Scientist: The target is a PemK/MazF family toxin from a type II toxin-antitoxin system.

Its sequence is: MRRGEIWWADLPAPAGRRPVVVLSRNEAYVIRQLVTVAPVTTRIRRIPTEVSLGSDDGLPKACVVSLDTITTIPRQSLTQPIGPLSTEKLAEVERALRFALDQRGPGL

The starting nanobody, numbered sequentially along the chain, is: QLQLQESGPGLVKPSETLSLTCTVSGGSISLNDYFWGWIRQPPGKGLEWIGHINGGGMMMYNPSLENRVTISVDTSKNQFSLKLSSVTAADTAVYYCARADFWGPSWDHRGQGTLVTVSS

Co-folded model of the target and the binder:
């Protein structure tokens, strides 16, 4: 798996199973293989930390990836691939992630 | 009720191409709401994902098979298909066509399955 790929993943409650966008490039072999992901949701709030996704991204519904709720999960929680983001869409995700990190406040 | 039905030859010779068709009835193939795909179960083994059609019609394949697999869709016939080239005995399995919703995973609707045997 690579950064910008969309996968189905088993997230902890309450999020549960859903599509996620892989953000990390944790390609190094480690004892605990972890990956940082952002959840995909159909609840669209139209805020700067959301990036619109849809059929051009391999998803059958209008949805968003939420960069203000990123999390780190075990690699085995990624169950099946959905598809990659385009270079352009990944750049949007990276911009939204930078915006979200500036909103986390001083000393995060 | 939505139903999926696999069809195709049950016996395929080694090195040839396995070709299956899934006919969907009781509903339409909708790439706007669902994923449509193929899974298989080799004898005595667990289910293996072969590939699926993403929203918007992009194909995703299991990396272990991607050099040999092609999935296609014909919405006018309400069908989608699997071609797996250069088969060996290891490709003997029960093949299922299936649908999954946006939330994944378990492929919530699948056909009854069809056994394909690869043998001389």
């Amino acid at each position: 798996m690579r950064r910008g790929e969309i996968w189905w993943a088993d997230l902890p409650a309450p999020a549960g199973r859903r599509p996620v966008v892989v953000l990390s490039r944790n390609e190094a072999y480690v004892i605990r293989q972890l990956v940082t992901v952002a959840p995909v949701t159909t609840r669209i709030r139209r805020i700067p930390t959301e990036v619109s996704l849809g059929s051009d991204d391999g998803l059958p519904k209008a949805c968003v990836v939420s960069l203000d709720t990123i999390t780190t999960i075990p690699r085995q929680s990624l169950t099946q691939p959905i598809g990659p983001l385009s270079t352009e869409k990944l750049a949007e995700v990276e911009r939204a992630l930078r915006f979200a990190l500036d909103q986390r406040g001083p000393g995060l | 009720q939505l139903q999926l039905q696999e069809s195709g030859p049950g016996l395929v010779k080694p090195s040839e191409t396995l070709s299956l068709t899934c006919t969907v009835s009781g509903g339409s193939i909708s790439l706007n709401d669902y994923f449509w795909g193929w899974i298989r179960q080799p004898p005595g083994k667990g289910l293996e994902w072969i590939g699926h059609i993403n929203g918007g019609g992009m194909m995703m394949y299991n990396p272990s098979l991607e050099n040999r697999v092609t999935i296609s869709v014909d919405t006018s016939k309400n069908q989608f298909s699997l071609k797996l080239s250069s088969v060996t005995a290891a490709d003997t399995a029960v093949y299922y066509c299936a649908r999954a919703d946006f939330w994944g995973p378990s492929w919530d609707h699948r056909g009854q399955g069809t056994l394909v045997t690869v043998s001389s």

Colleague: Every structure and binding effect here is computed rather than measured.

Scientist: What does Phe35Leu do in the binder's CDR1?

Colleague: Predicted affinity decreases sharply. Phe35 rests against the target's Trp8, Pro60 and Ile82, and with leucine the binder cannot be placed reliably. Leucine is still hydrophobic, so this patch may need the breadth of a flat ring.

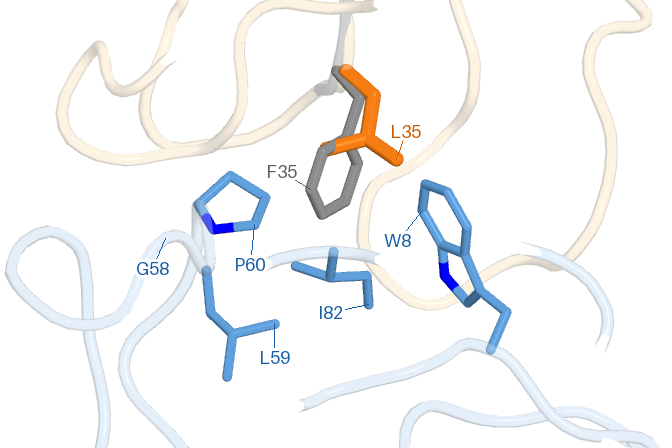
Phe35Leu overlaid on the earlier pose, with the old side chain gray, the new one orange, and target residues including Trp8, Pro60 and Ile82 blue. Only one of the repeated predictions is pictured each time, with dashes for its possible hydrogen bonds; the text follows the consensus of the predictions, so the two can differ.

Scientist: And Phe35Val?

Colleague: That design is also a far poorer predicted binder than the start, with no dependable binding mode. Valine is shorter still and probably cannot span the three target residues that the ring touches.

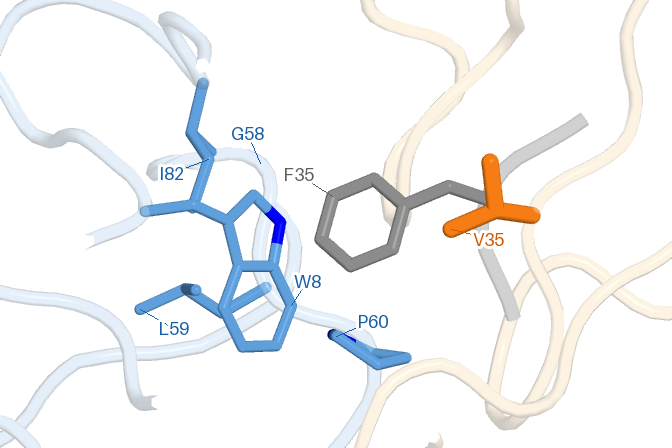
Phe35Val beside target Trp8, Pro60 and Ile82.

Scientist: What about Gly55Met in CDR2?

Colleague: It is predicted to be very harmful. Gly55 makes a backbone-to-backbone hydrogen bond with target Gly58, while methionine leaves the complex uncertain. Such a close approach may leave no room for a side chain.

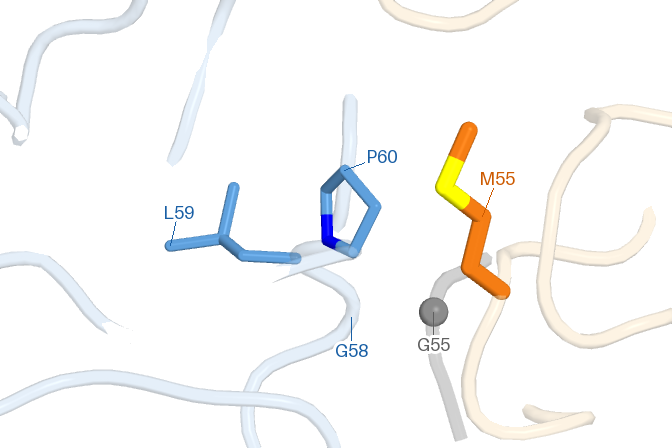
Gly55Met near target Gly58, Leu59 and Pro60.

Scientist: Suppose Phe35His accompanies Gly55Met.

Colleague: Predicted binding is greatly reduced, and no clear arrangement emerges. Histidine offers the hydrophobic patch a smaller, more polar ring, but Gly55Met is damaging alone, so histidine's share is unknown.

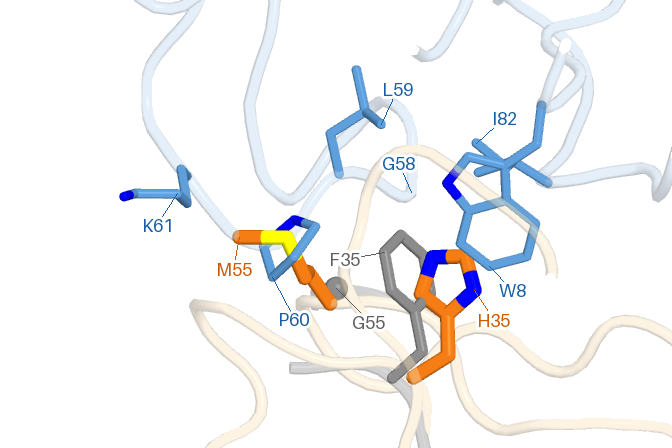
Phe35His and Gly55Met on the earlier pose, with target Trp8, Gly58, Pro60 and Ile82.

Scientist: How does Phe35Val fare with Trp103Asn in CDR3?

Colleague: Predicted affinity again decreases steeply. The binder's Trp103 lies against target Arg18 and Pro19, and this design has no trustworthy placement. Asparagine has much less packing surface, though the valine could account for the loss by itself.

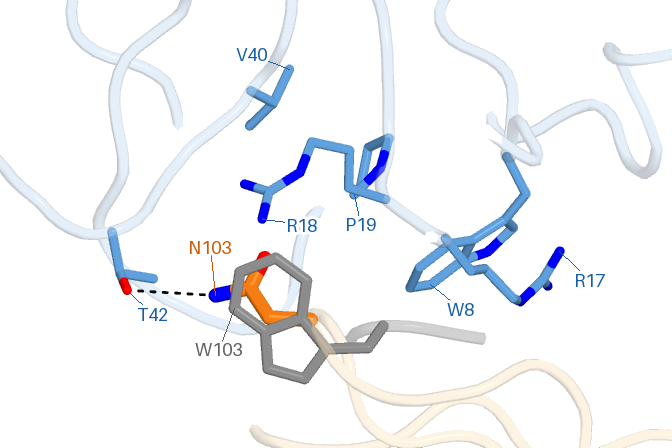
Trp103Asn near target Trp8, Arg18 and Pro19.

Scientist: And Gly55Asp with Phe102Gly?

Colleague: The pair is predicted to be severely harmful, leaving the binder's position unresolved. Phe102 in CDR3 nestles among target Pro19, Thr42, Leu59, Pro60, Lys61 and Cys63, with a backbone hydrogen bond to Trp8. Glycine removes that ring, while aspartate adds bulk and charge beside target Gly58. Either could be responsible.

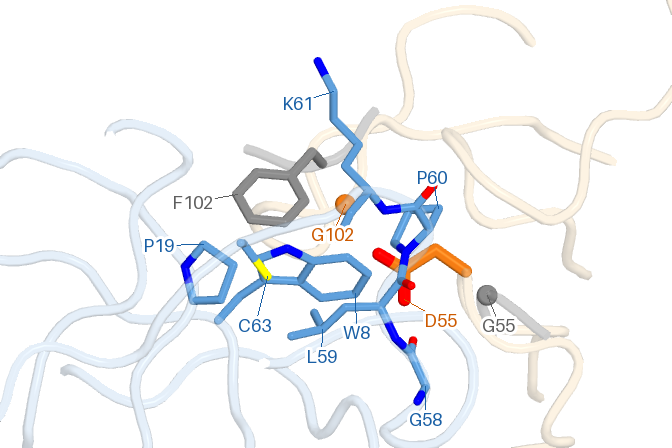
Gly55Asp and Phe102Gly on the earlier pose, with target Trp8, Pro19, Gly58 and Pro60.

Scientist: What happens with Pro105Tyr, further along CDR3?

Colleague: It is a much poorer predicted binder. Pro105 leans on target Arg17, and tyrosine yields no convincing complex. Proline's rigidity may shape the loop, or the larger ring may not fit.

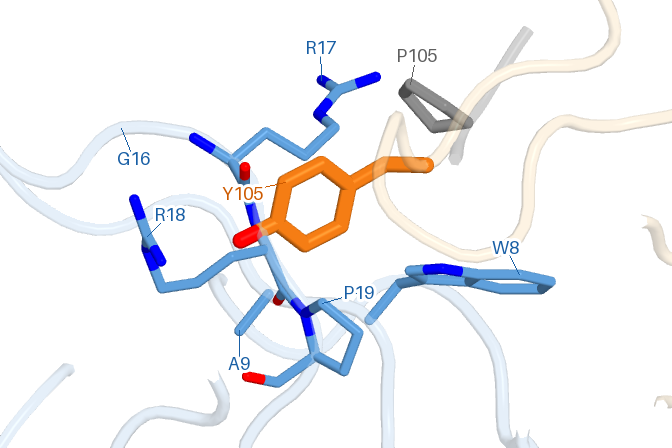
Pro105Tyr on the earlier pose, near target Trp8, Arg17 and Arg18.

Scientist: What of Asn32Asp and Tyr34Pro together in CDR1?

Colleague: Predicted binding is strongly reduced, so the start remains the current lead. Both original residues graze target Pro60, and Asn32 also brushes target Lys61. Those light contacts explain little, and the new ones are uncertain. Proline might distort the backbone next to the binder's Phe35, but the edits are not separated.

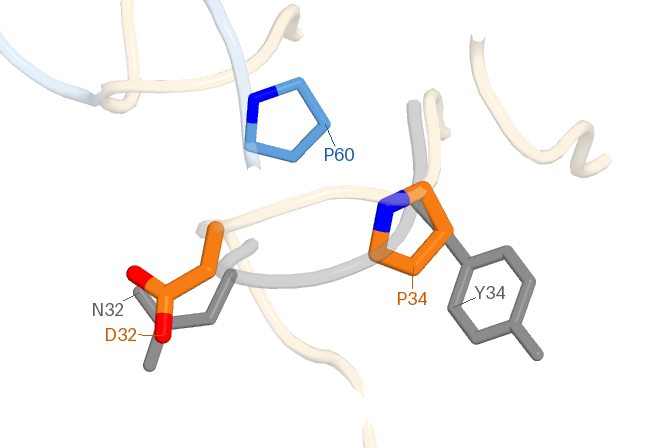
Asn32Asp and Tyr34Pro on the earlier pose, beside target Pro60.

Scientist: What does Gly56Ala do in CDR2?

Colleague: Predicted affinity increases, and this becomes the current lead. Glycine hardly reaches target Ser55, whereas alanine forms a backbone-to-backbone hydrogen bond with it. The binder's His52 also gains a hydrogen bond to the backbone of target Pro81, and its Met58 meets target Pro84. The methyl group may steady the loop in a useful shape.

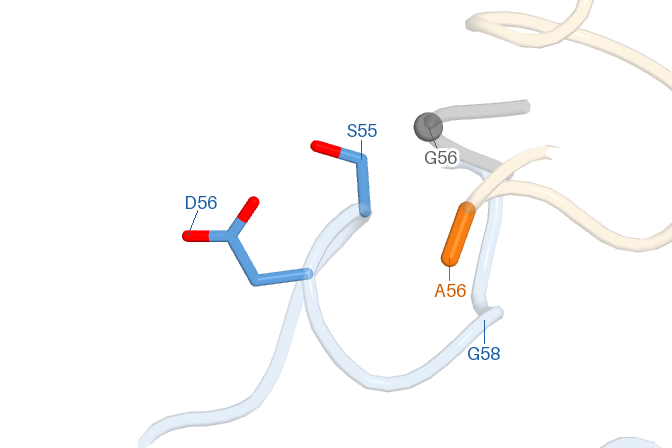
Gly56Ala with target Ser55, Asp56 and Gly58.

Scientist: Keeping Ala56, what about Gly104Asn in CDR3?

Colleague: It is predicted to be helpful and joins the current lead. Gly104 skims target Trp8 and Arg17, and asparagine makes no lasting contact, so local contacts don't explain the gain. The binder shifts: its Asp33 reaches target Pro60, and its His52 rests on target Pro81 and hydrogen-bonds to the Ile82 backbone. Its Phe35 leaves target Trp8 and Pro60, and its Trp49 leaves target Gln80. The effect may come through loop shape.

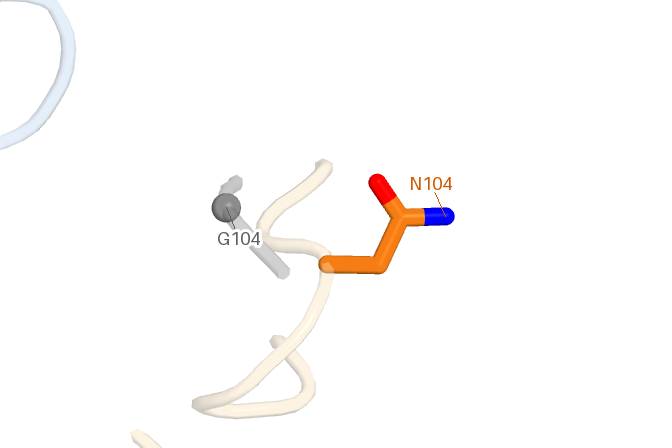
Gly104Asn, with the old binder overlaid on the new pose.

Scientist: And Met60His in CDR2?

Colleague: Predicted binding is greatly reduced from the current lead. Met60 spreads across target Glu5, Trp7, Pro81, Gly83 and Pro84. Histidine hydrogen-bonds to Glu5 but keeps only the Pro81 and Gly83 packing, and the binder's Ala56 loses target Asp57. The polar bond apparently cannot replace a flexible, nonpolar fit.

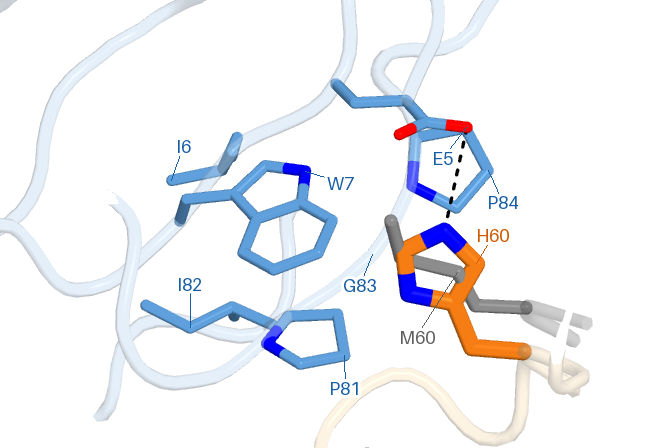
Met60His among target Glu5, Trp7, Pro81, Gly83 and Pro84.

Scientist: How about Asp33Gly in CDR1 with Trp103Tyr in CDR3?

Colleague: This is a better predicted binder, and both edits carry forward. Glycine gives up most of Asp33's contact with target Pro60. Trp103 by now sits against target Trp8, Pro60 and Lys61; tyrosine keeps Trp8 and Pro60 and adds a hydrogen bond from its backbone to target Arg17. A smaller ring or a more flexible CDR1 might settle better, but neither edit can be credited alone.

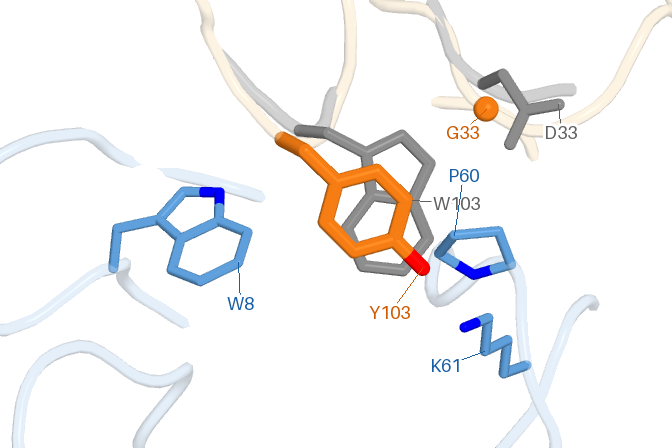
Asp33Gly and Trp103Tyr with target Trp8, Pro60 and Lys61.

Scientist: What does Phe102Tyr do on that background?

Colleague: Predicted affinity decreases markedly. Both rings touch target Trp8, Leu59, Pro60 and Ile82, and the backbone hydrogen bond to Trp8 persists, so the contacts don't explain it. Burying a hydroxyl in nonpolar surroundings is one possible cost.

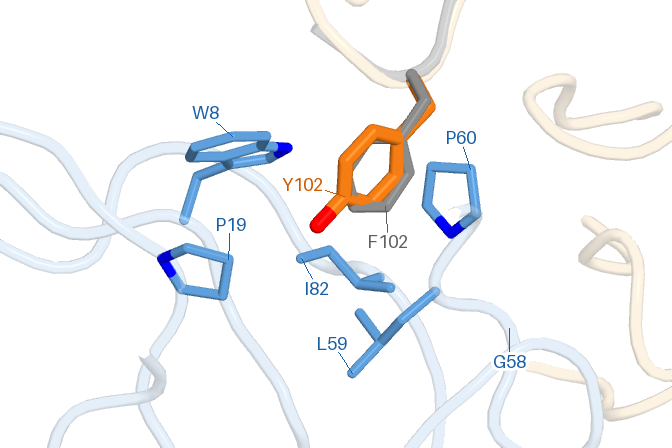
Phe102Tyr among target Trp8, Leu59, Pro60 and Ile82.

Scientist: And Asn54Ile in CDR2?

Colleague: Predicted binding is essentially unchanged, and the current lead keeps asparagine. Its hydrogen bond to the backbone of target Ile82 gives way to isoleucine packing against Gly58 and Ile82. The binder's Met58 picks up target Asp57, while its Ala56 loses target Asp56 and Asp57. The exchanges seem to balance.

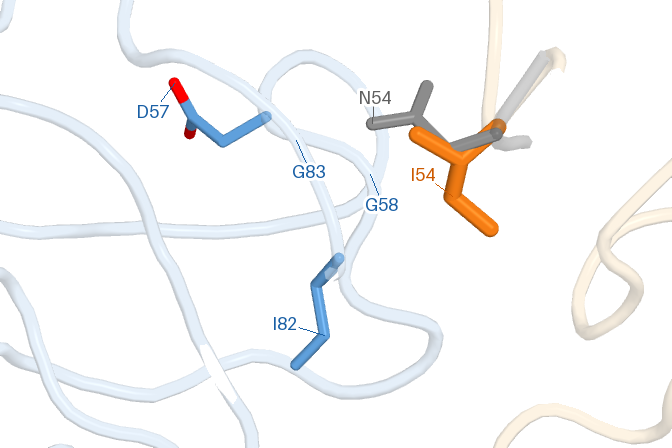
Asn54Ile near target Asp57, Gly58 and Ile82.

Scientist: What about Ala56Lys with Phe102Leu?

Colleague: Together they are predicted to be very harmful. Lysine forms a salt bridge with target Asp56 but drops alanine's contact with Asp57. Leucine retains the backbone bond to target Trp8 and the Leu59 contact, yet trades packing on Trp8, Pro60 and Ile82 for Pro19. The binder moves, bringing its Phe35 onto target Trp8, Leu59 and Pro60 while its His52 and Met58 lose contacts along the target's Pro81 to Pro84 strand. Losing the ring may outweigh the salt bridge, though lysine could also contribute.

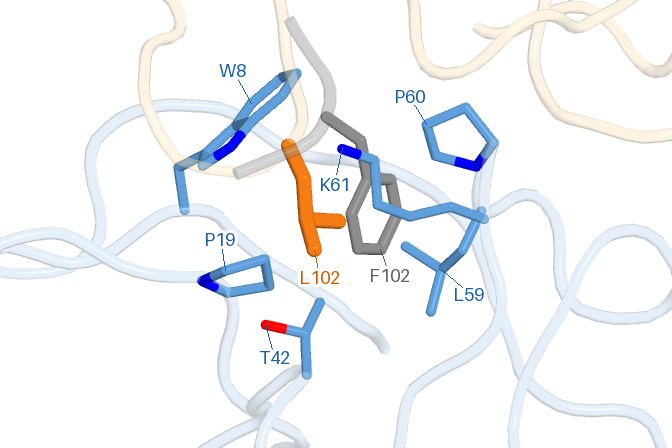
Phe102Leu, with the old binder overlaid on the new pose, near target Trp8, Pro19 and Leu59.

Scientist: Back in CDR1, how does Phe35Tyr fare?

Colleague: It is a poorer predicted binder than the current lead. Phenylalanine's packing against target Ile82 is replaced by a hydrogen bond to the Gly58 backbone. CDR2 contacts rearrange too: the binder's Asn54 switches its hydrogen bond from target Ile82 to Ser55, and its Ala56 leaves target Asp56 and Asp57 for Ser55. Keeping the ring may limit the damage, but the hydroxyl seems to disturb its neighbors.

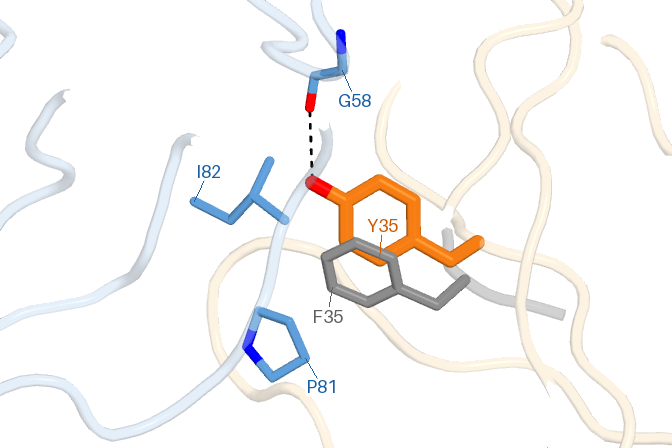
Phe35Tyr beside target Gly58, Pro81 and Ile82.

Scientist: And Phe35Asp?

Colleague: Predicted binding is drastically reduced. The ring that covers target Ile82 is gone, and no reliable complex remains. A short, charged side chain is probably ill suited to this hydrophobic spot.

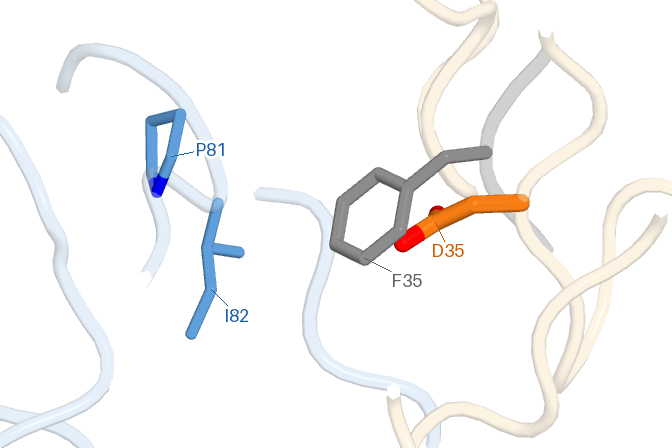
Phe35Asp near target Pro81 and Ile82.

Scientist: What does Tyr103Pro do in CDR3?

Colleague: Predicted affinity decreases greatly from the current lead. Tyr103 rests on target Trp8 and Pro60 and hydrogen-bonds through its backbone to target Arg17, whereas proline touches only target Thr42. The binder shifts, so that its Gly33 and Phe35 engage target Pro60 and its Trp49 regains target Gln80, but its His52 loses target Pro81 and Ile82, and its Ala56 loses target Asp56. Proline lacks the aromatic surface and may force the loop into a less suitable shape.

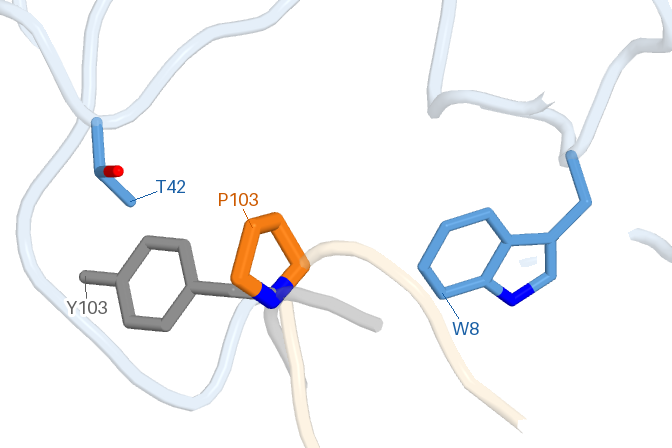
Tyr103Pro, with the old binder overlaid on the new pose, near target Trp8 and Thr42.

Scientist: Which design comes out best overall?

Colleague: The one carrying Asp33Gly, Gly56Ala, Trp103Tyr and Gly104Asn, a far better predicted binder than the start.

Its sequence is: QLQLQESGPGLVKPSETLSLTCTVSGGSISLNGYFWGWIRQPPGKGLEWIGHINGAGMMMYNPSLENRVTISVDTSKNQFSLKLSSVTAADTAVYYCARADFYNPSWDHRGQGTLVTVSS

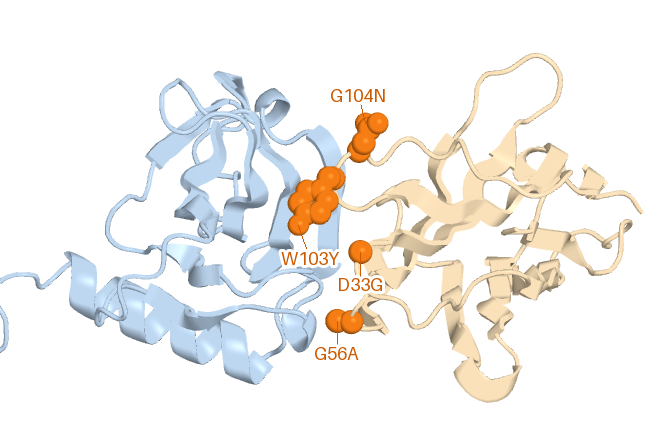
The whole final complex, with the target pale blue, the binder pale orange, and side chains that differ from the start as orange spheres.

Scientist: So what does this target want from a binder?

Colleague: The predictions favor nonpolar rings against the target's Trp8, Leu59, Pro60 and Ile82 surface, supplied by phenylalanines at binder positions 35 and 102. Even tyrosine is costly at either. At binder position 103, tyrosine is favored when paired with Gly33.

Along the target's Pro81 to Pro84 strand, they favor a flexible, nonpolar methionine at binder position 60, with the binder's His52 and Asn54 hydrogen-bonding to the target backbone, although isoleucine serves about equally at 54. Elsewhere in the binder's loops, they prefer glycine at 55, alanine at 56, asparagine at 104 and proline at 105, possibly for the shapes these allow.

They argue against shrinking either phenylalanine or making it polar, adding bulk at 55 or 105, placing proline at 103, and accepting a new hydrogen bond or salt bridge at the price of broad hydrophobic packing.